How does a small protein grip a surface that is part grease and part polar loop? This site on a polyketide cyclase from Actinomycetes offers helices rich in leucine, valine and tryptophan, next to a stretch bearing arginines and backbone groups that need hydrogen-bond partners. All structures and binding effects described here come from computation, not laboratory measurement.

The target: MTEPIYVETHVRAPLDRVWELTQDTELHPRWDARFSRITPVEELAGGGYRFRYELRLPLHTLAGTGTSLGERHRPDGTRTSALRFTTPDRLSPLGPGRGYWRYVPTADGVTFVTGYDYAPGWGSVLDRLVLRHVVGWLTAWSFDRLRIWAETGTEPERWPLASVLAVWRPDRPRASRCRRAPGARRRPRTDPAPSVMDDAPATLDQLEAP

The starting binder, a 78-residue helical miniprotein: MRELTDEDRARLTRALKEAFATFLRGEPIRSFFQIMNAVHEIADGDPELKLILIGSAFTRFFQYLDGDPDEVLEELSR

In silico complex, binder last:
């Protein structure tokens, strides 16, 4: 049994800036190596939308659809955006899944969090031993590239994925700068969450499939 | 597919650490073949296991690349 993917990074930049860089479909693929293109296709009642996503690989372009389930803004400034995704592509290592992004304001910026899970498209053994680690790493690496962009202005194109090989560059993106598990000591047990978008990673189990 | 033993996992880990040190000395092709040779020996003719080991080995090698090279090299000296 595999665990949902969790990535957390602290960004010393205004929440609105991180929101812009992550929610704008033209800006999102620039930092997020999991996507080559994101195209909105339809607005939904209730403020969500449907989109198409693509990831170009050397021999194949993975494609699928996602649905933004909406966003919630809490009085303390925390924002949460949730989505689900699916693909008809039989070559996709990721089957249907769901996830969220959370933006928690801090004294000097924002803690940016994702949690998500997916059905293993290539079977549970390969996913557990290889693919879940690759996808988790790529998410964390992408988050660090976003952090660099938001904090310093250095655009993501400065750090292509191949920069992982530039081991002697201390300013390169590194997945290891991100936290990969929730801080259990950081969050005491609280009252039950009022909506699926309030608590991670528990909210993954509350998201409805279509 | 046969199951990996603790000895197999230790052999792979040692090979990965040596391959990383080789990479840092500027010999990336030799580093690649150090990994592939270890995978070949552990898989022992099992093609399904070999595929999984290739994926796992290179995933783990990227984790070394992600780290601080001085810290990784120090760990290799243990």
């Amino acid at each position: 049994m595999t665990e949902p993917i969790y990535v957390e990074t602290h960004v010393r930049a205004p929440l609105d800036r991180v929101w812009e860089l992550t929610q704008d479909t033209e800006l999102h693929p620039r930092w997020d190596a999991r996507f080559s293109r994101i195209t909105p296709v339809e607005e939904l009642a209730g403020g969500g939308y449907r989109f198409r996503y693509e990831l170009r690989l050397p021999l194949h372009t993975l494609a699928g659809t996602g649905t933004s389930l909406g966003e919630r803004h809490r009085p303390d400034g925390t924002r949460t955006s949730a989505l689900r995704f699916t693909t008809p592509d039989r070559l996709s290592p990721l089957g249907p899944g769901r996830g969220y992004w959370r933006y928690v304001p801090t004294a000097d910026g924002v803690t940016f969090v994702t949690g998500y899970d997916y059905a293993p498209g290539w079977g549970s053994v390969l996913d557990r031993l290889v693919l879940r680690h690759v996808v988790g790493w790529l998410t964390a690496w992408s988050f660090d590239r976003l952090r660099i962009w938001a904090e310093t202005g250095t655009e993501p194109e400065r750090w292509p994925l191949a920069s992982v090989l530039a081991v002697w560059r201390p300013d390169r993106p590194r997945a290891s700068r991100c936290r990969r598990a929730p801080g259990a000591r950081r969050r005491p047990r609280t009252d039950p969450a009022p909506s699926v978008m309030d608590d991670a990673p528990a909210t993954l189990d509350q998201l409805e499939a279509p | 597919m046969r199951e990996l033993t603790d000895e197999d996992r230790a052999r792979l880990t040692r090979a990965l650490k040596e391959a990383f040190a080789t990479f840092l000395r500027g010999e990336p092709i030799r580093s690649f073949f150090q990994i592939m040779n270890a995978v070949h020996e552990i898989a022992d003719g099992d093609p399904e296991l070999k595929l999984i080991l290739i994926g796992s080995a290179f995933t783990r090698f990227f984790q070394y690349l992600d780290g601080d090279p001085d810290e990784v090299l120090e760990e290799l000296s243990r």

At the outset, the binder's F23 rests against target L165, and its L24, L65 and P69 gather around target V167. Along its third helix, I52 meets target L129 and T59 meets target V134, while L65, D66 and G67 hydrogen-bond to the target's R172–S176 stretch. Every replacement is made in the binder, on the best design so far, called the baseline.

Would you expect L65H with P69I to loosen this binder's hold on the target? Prediction: yes, severely, so the baseline stays.

Both original residues lean on target V167, and L65 also makes a backbone hydrogen bond to target R172. The variant cannot be placed reliably, so its contacts are unknown. A polar histidine may suit this greasy spot poorly, and losing proline may alter the start of the fourth helix.

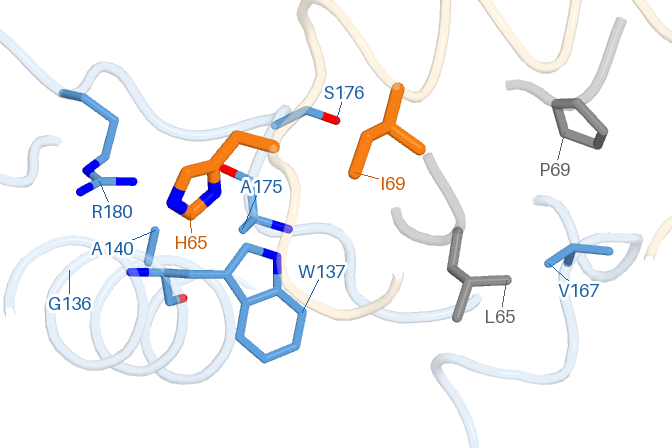
L65H and P69I laid onto the earlier pose near target W137, V167 and A175, with old side chains gray, new ones orange and target residues blue. Dashes in these pictures mark polar contacts in a single prediction; some don't hold up in repeat predictions, and the text doesn't count them.

Does S56Q with Q63D reduce the binder's affinity for the target? Prediction: no, it raises it greatly, and this design becomes the baseline.

S56 only grazes target L129 and V130, whereas the longer glutamine hydrogen-bonds to the backbone of L129. Q63 has no lasting partner, but aspartate there bonds to target H133. The binder's F62 also gains contact with target V164 and its D66 a backbone bond to target R174, though T59 loses target V134. Better-matched polar groups probably help, but the credit belongs to the pair.

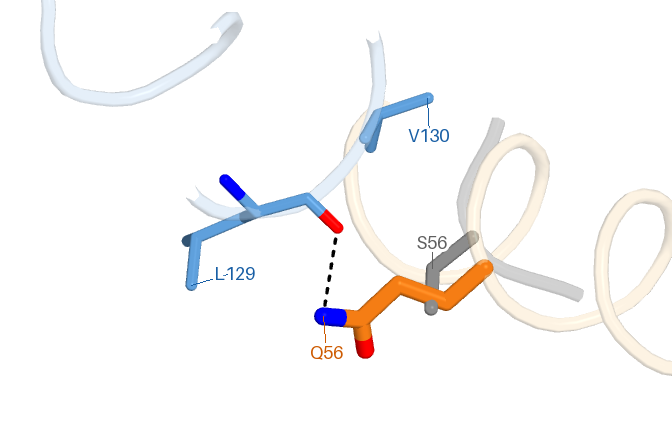
S56Q beside target L129 and V130.

Can the D66V, D70N variant out-bind the baseline? Prediction: no, it falls far short and is dropped.

D66 nestles against target W137, R174 and A175, and hydrogen-bonds to R174, A175 and S176. D70, in the fourth helix, merely brushes target W168. No dependable complex emerges for the variant. Valine has no side-chain hydrogen bonds to offer, making it the likelier cause, though D70N may contribute.

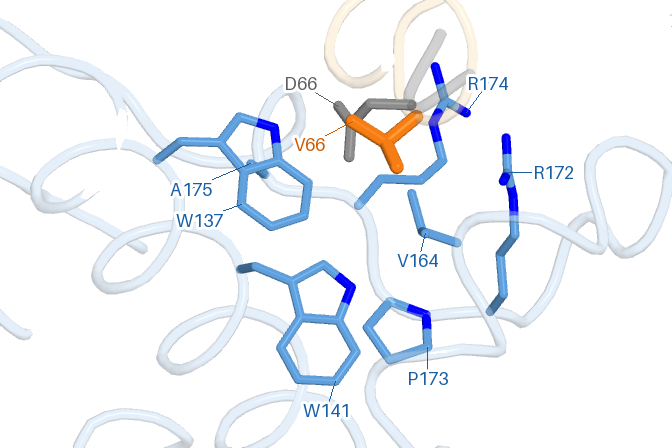
D66V laid onto the earlier pose among target W137, W141 and R172 to A175.

Would you expect D8E to weaken the hold? Prediction: yes, it loosens, and D8 stays.

Neither acid at this first-helix position keeps in contact with the target. Elsewhere, the binder's I52 loses target L126 and L129, and its Q56 loses the bond to L129. Those losses fit the outcome, but how one extra methylene would cause them is unclear.

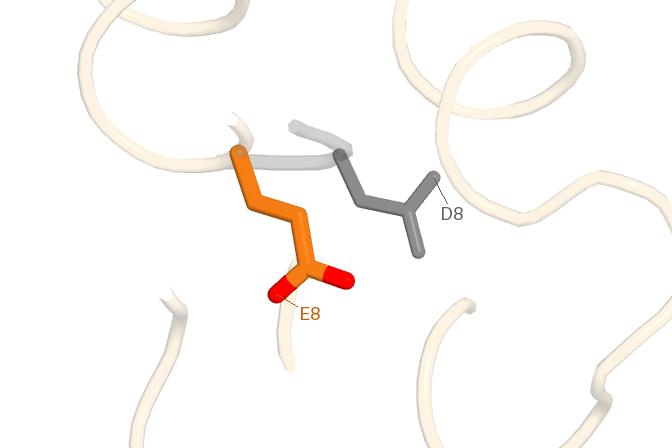
D8E, with no target residue near enough to draw.

Does I52A with T59V lower the affinity? Prediction: yes, it reduces it, and neither is kept.

I52 lies against target L126 and L129, while the small alanine scarcely reaches L129. Valine at 59 retains threonine's contact with target H133 and adds V130. Lost hydrophobic burial at 52 plausibly outweighs anything gained at 59.

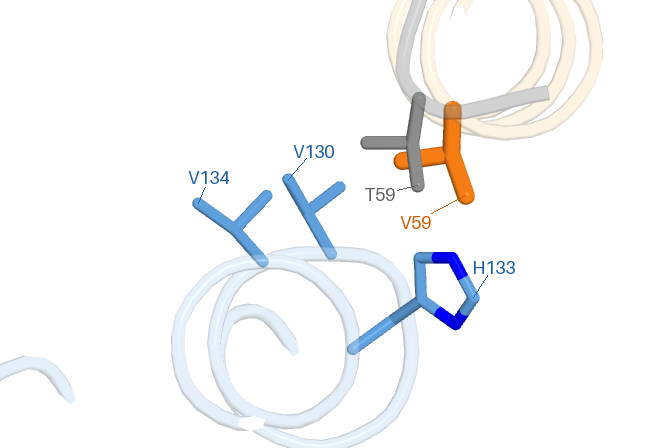
T59V facing target V130, H133 and V134.

Can L65K bind more tightly than the baseline? Prediction: no, it falls well behind, and leucine stays.

The baseline's contact with target V167 and backbone bond to target R172 give way to an uncertain arrangement. This replacement comes alone, so the effect traces to position 65. Lysine probably suffers from bringing a positive charge to a nonpolar patch beside an arginine.

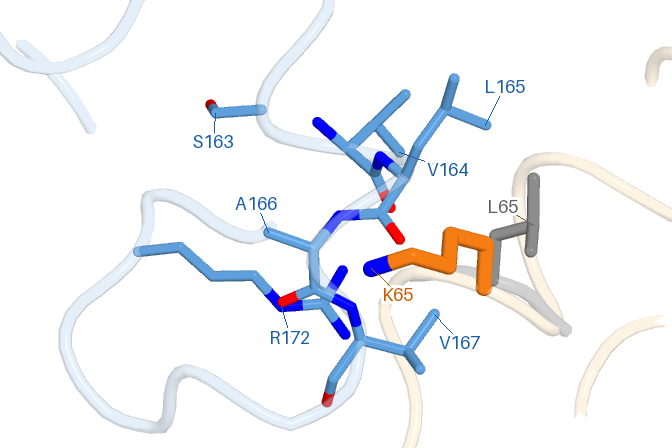
L65K laid onto the earlier pose near target V164, L165, V167 and R172.

Would you expect L24Y with D63S to loosen the grip? Prediction: yes, sharply, so the baseline stands.

In the baseline, first-helix L24 touches target W168, and tyrosine reaches both W168 and V167. Serine at 63, however, loses aspartate's bond to target H133. The binder's Q56 also loses its bond to target L129, its I52 leaves target L126, and backbone bonds to the target loop rearrange. Either the missing carboxylate or the bulkier ring could be unseating the third helix.

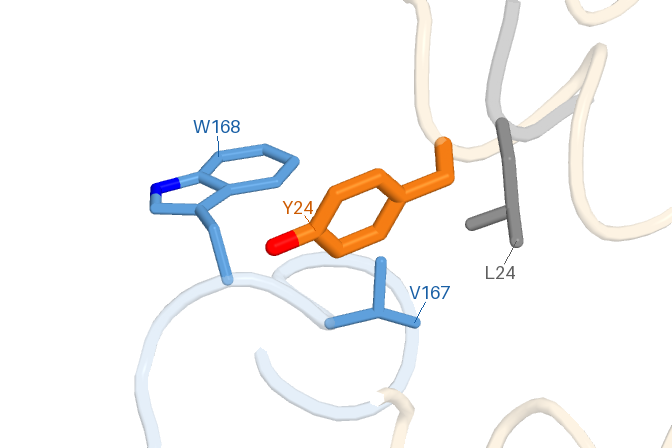
L24Y next to target V167 and W168.

Does I54T with T59L reduce the binder's affinity? Prediction: no, it raises it, and both enter the baseline.

Position 54, on the third helix, has no persistent target contact with either side chain. T59 touches only target H133, whereas leucine spreads across V130, H133 and V134. Fuller coverage of this largely hydrophobic face is the likely explanation, although I54T may play a part.

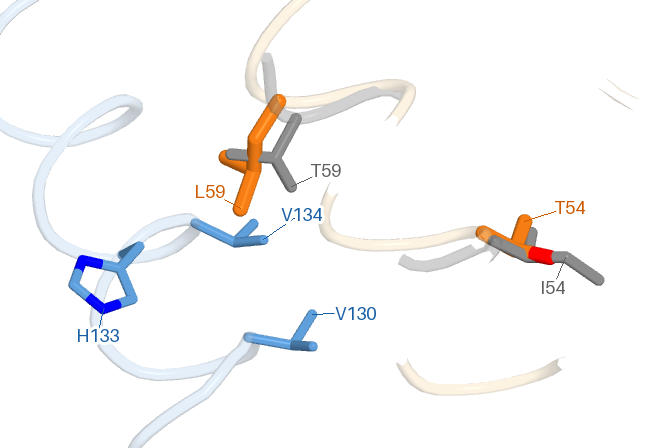
T59L and I54T, with target V130, H133 and V134.

Can D8E, made on this updated baseline, out-bind it? Prediction: no, it roughly ties and is not adopted.

Position 8 again stays clear of the target, and this time no contacts are lost elsewhere. The earlier penalty may depend on the surrounding sequence or reflect variation in the modelling.

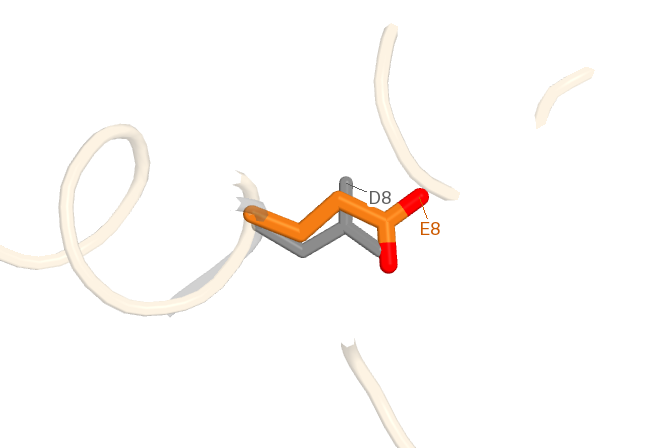
D8E on the updated baseline, with no target residue close enough to show.

Would you expect L65I with D66G to loosen the hold? Prediction: yes, by a wide margin, and both are discarded.

Isoleucine preserves leucine's contact with target V167 and backbone bond to R172, and adds target L165. Glycine makes backbone bonds to target R174 and S176, but gives up aspartate's packing against R174 and its side-chain bonds to A175 and S176. That points to the missing carboxylate, though both new residues also favor helices less than those they replace.

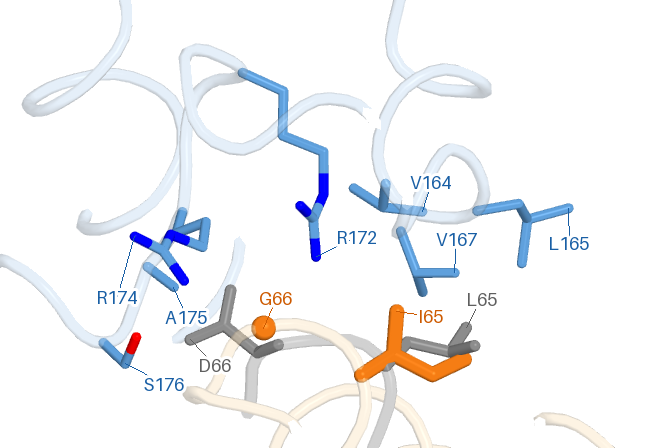
D66G and L65I near target L165, V167, R174, A175 and S176.

Does E3K with R60Y cost any affinity? Prediction: no, it leaves it about as is, and the baseline is retained.

Position 3 is in the binder's opening loop and position 60 in its third helix. Neither engages the target before or after, which may be why reversing one charge and removing another matters so little.

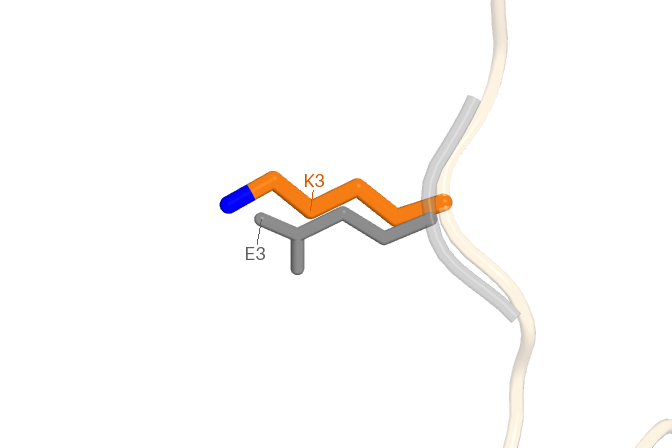
E3K, with no target residue within drawing range.

Can the F20Y variant out-bind the baseline? Prediction: yes, it can, and it becomes the new baseline.

The replacement adds a hydroxyl to a first-helix ring that has no sustained contact with the target in either form. An effect on the binder's own fold is conceivable, but the contacts do not explain the gain.

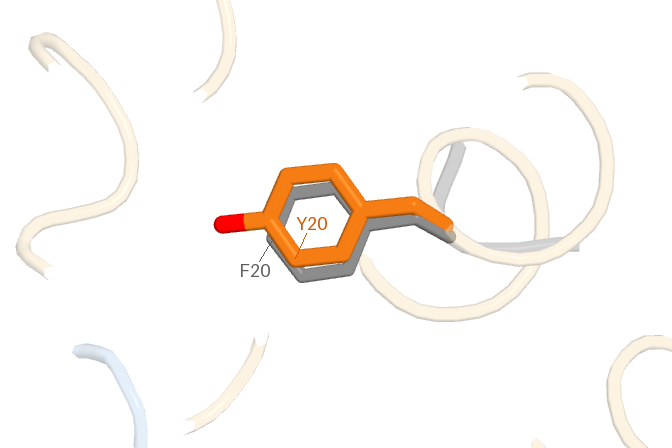
F20Y, with no target residue close enough to appear.

Would you expect A21V with P47R to loosen the hold? Prediction: no, it is essentially unchanged, and neither carries forward.

Position 21 in the first helix and position 47 in the third stay off the interface in both designs. The added bulk and charge apparently find nothing on the target to engage.

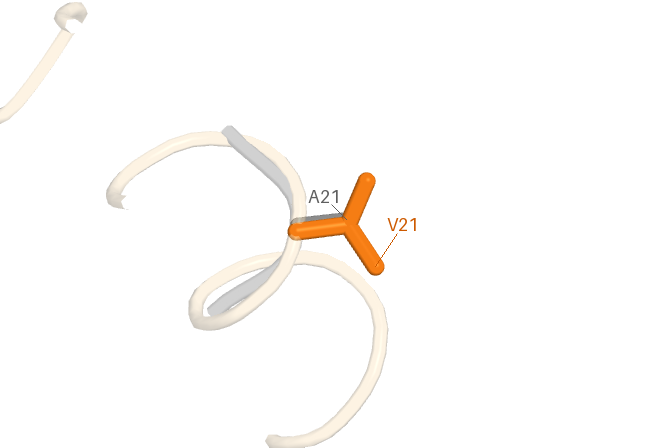
A21V, with no target residue near enough to show.

Does R11E with A21V reduce the affinity? Prediction: no, it stays about level, so the baseline remains.

Both first-helix positions lack a regular target partner, before and after. As at position 3, a charge reversal away from the interface seems to be tolerated.

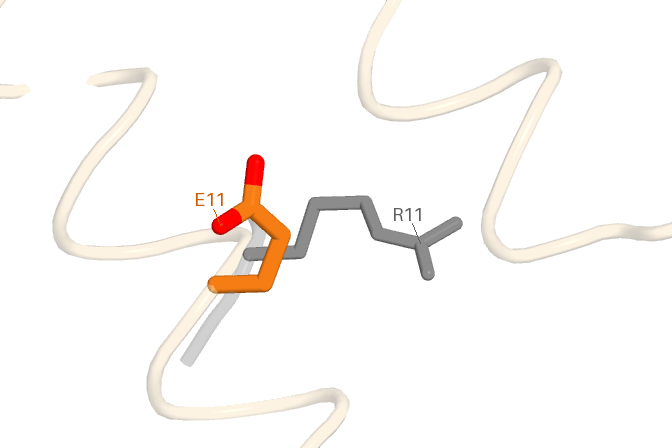
R11E, with no target residue in drawing range.

Can the M1S, L51I variant beat the baseline? Prediction: no, it comes out about even and is set aside.

The terminal methionine's faint touch on target L129 disappears with serine. In the third helix, L51 sits against target L126, which isoleucine only skims. These contacts at the edge of the site appear to contribute little.

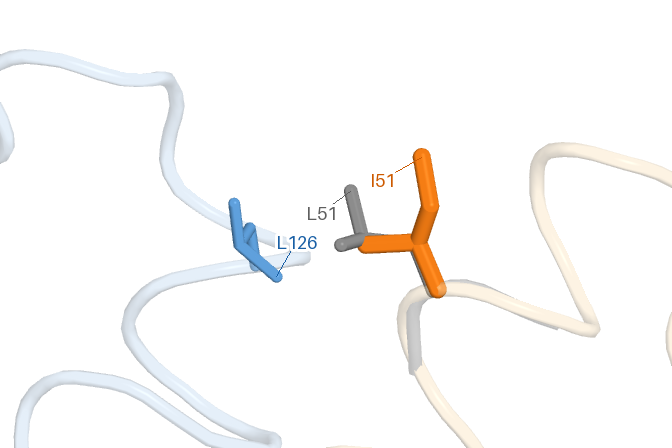
L51I beside target L126.

Would you expect D66L with G67E to loosen the binder's hold? Prediction: yes, drastically, and the baseline is kept.

D66 bonds to target R172, R174, A175 and S176, and the loop residue G67 bonds through its backbone to R172. The variant has no trustworthy bound position. Leucine cannot reproduce a carboxylate's bonds, and glutamate may resist a turn that glycine makes easily.

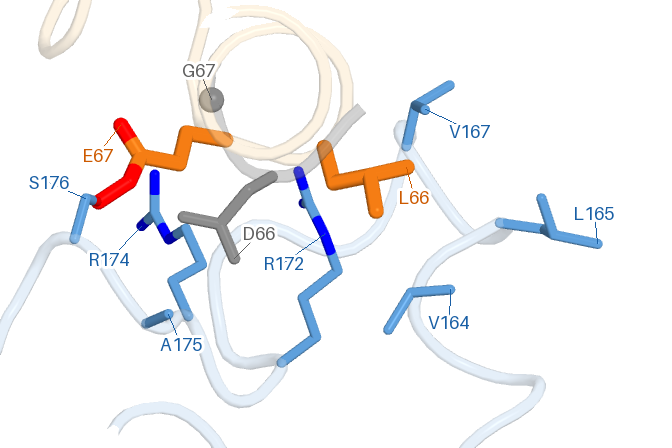
D66L and G67E laid onto the earlier pose near target V167, R172 and R174 to S176.

Does G55K with D66S reduce the binder's affinity? Prediction: yes, it reduces it greatly, and neither is kept.

G55, in the third helix, lightly touches target V130, while D66 holds the R172–S176 stretch. How the variant would sit is unresolved. Lysine may crowd the target helix, and serine, though polar, lacks aspartate's reach and charge.

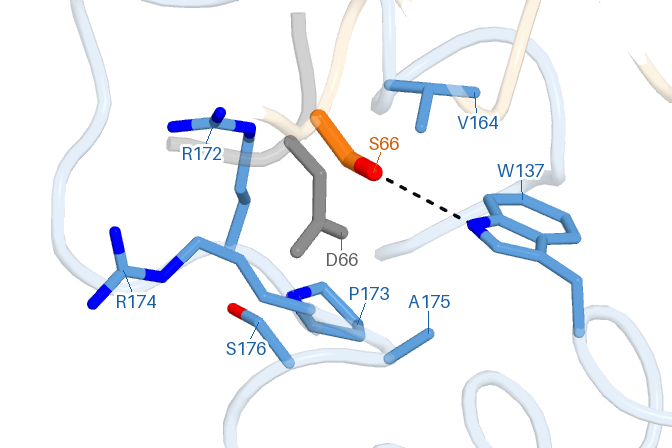
D66S laid onto the earlier pose near target W137 and R172 to S176.

The best design overall carries F20Y, I54T, S56Q, T59L and Q63D. It is predicted to bind far better than the start, with a confidently modelled interface.

Its sequence: MRELTDEDRARLTRALKEAYATFLRGEPIRSFFQIMNAVHEIADGDPELKLILTGQAFLRFFDYLDGDPDEVLEELSR

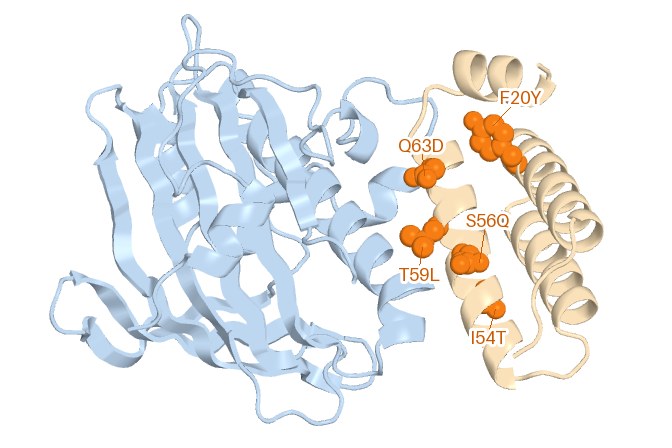
The whole final complex, target pale blue and binder pale orange, with side chains that differ from the start as orange spheres.

So what does this target want? The predictions favor substantial hydrophobic side chains along the binder's third helix: I52 against target L126, L129 and V130, L59 across target V130, H133 and V134, and F62 against target V164. The binder's F23, L65 and P69 cluster around target V167.

They also favor well-placed polar groups. The binder's Q56 reaches the backbone of target L129, and its D66 and G67 tie down the target's R172–S176 stretch. D63 is worth retaining, although its bond to target H133 is not a steady feature of the final model, and Y20 helps for reasons the interface does not reveal.

The clearest things to avoid are lysine at binder position 65 and giving up D66: every design without that aspartate is predicted to bind far worse, though each carries a second replacement. Shrinking I52 also looks costly, while charge reversals away from the interface bring no predicted gain.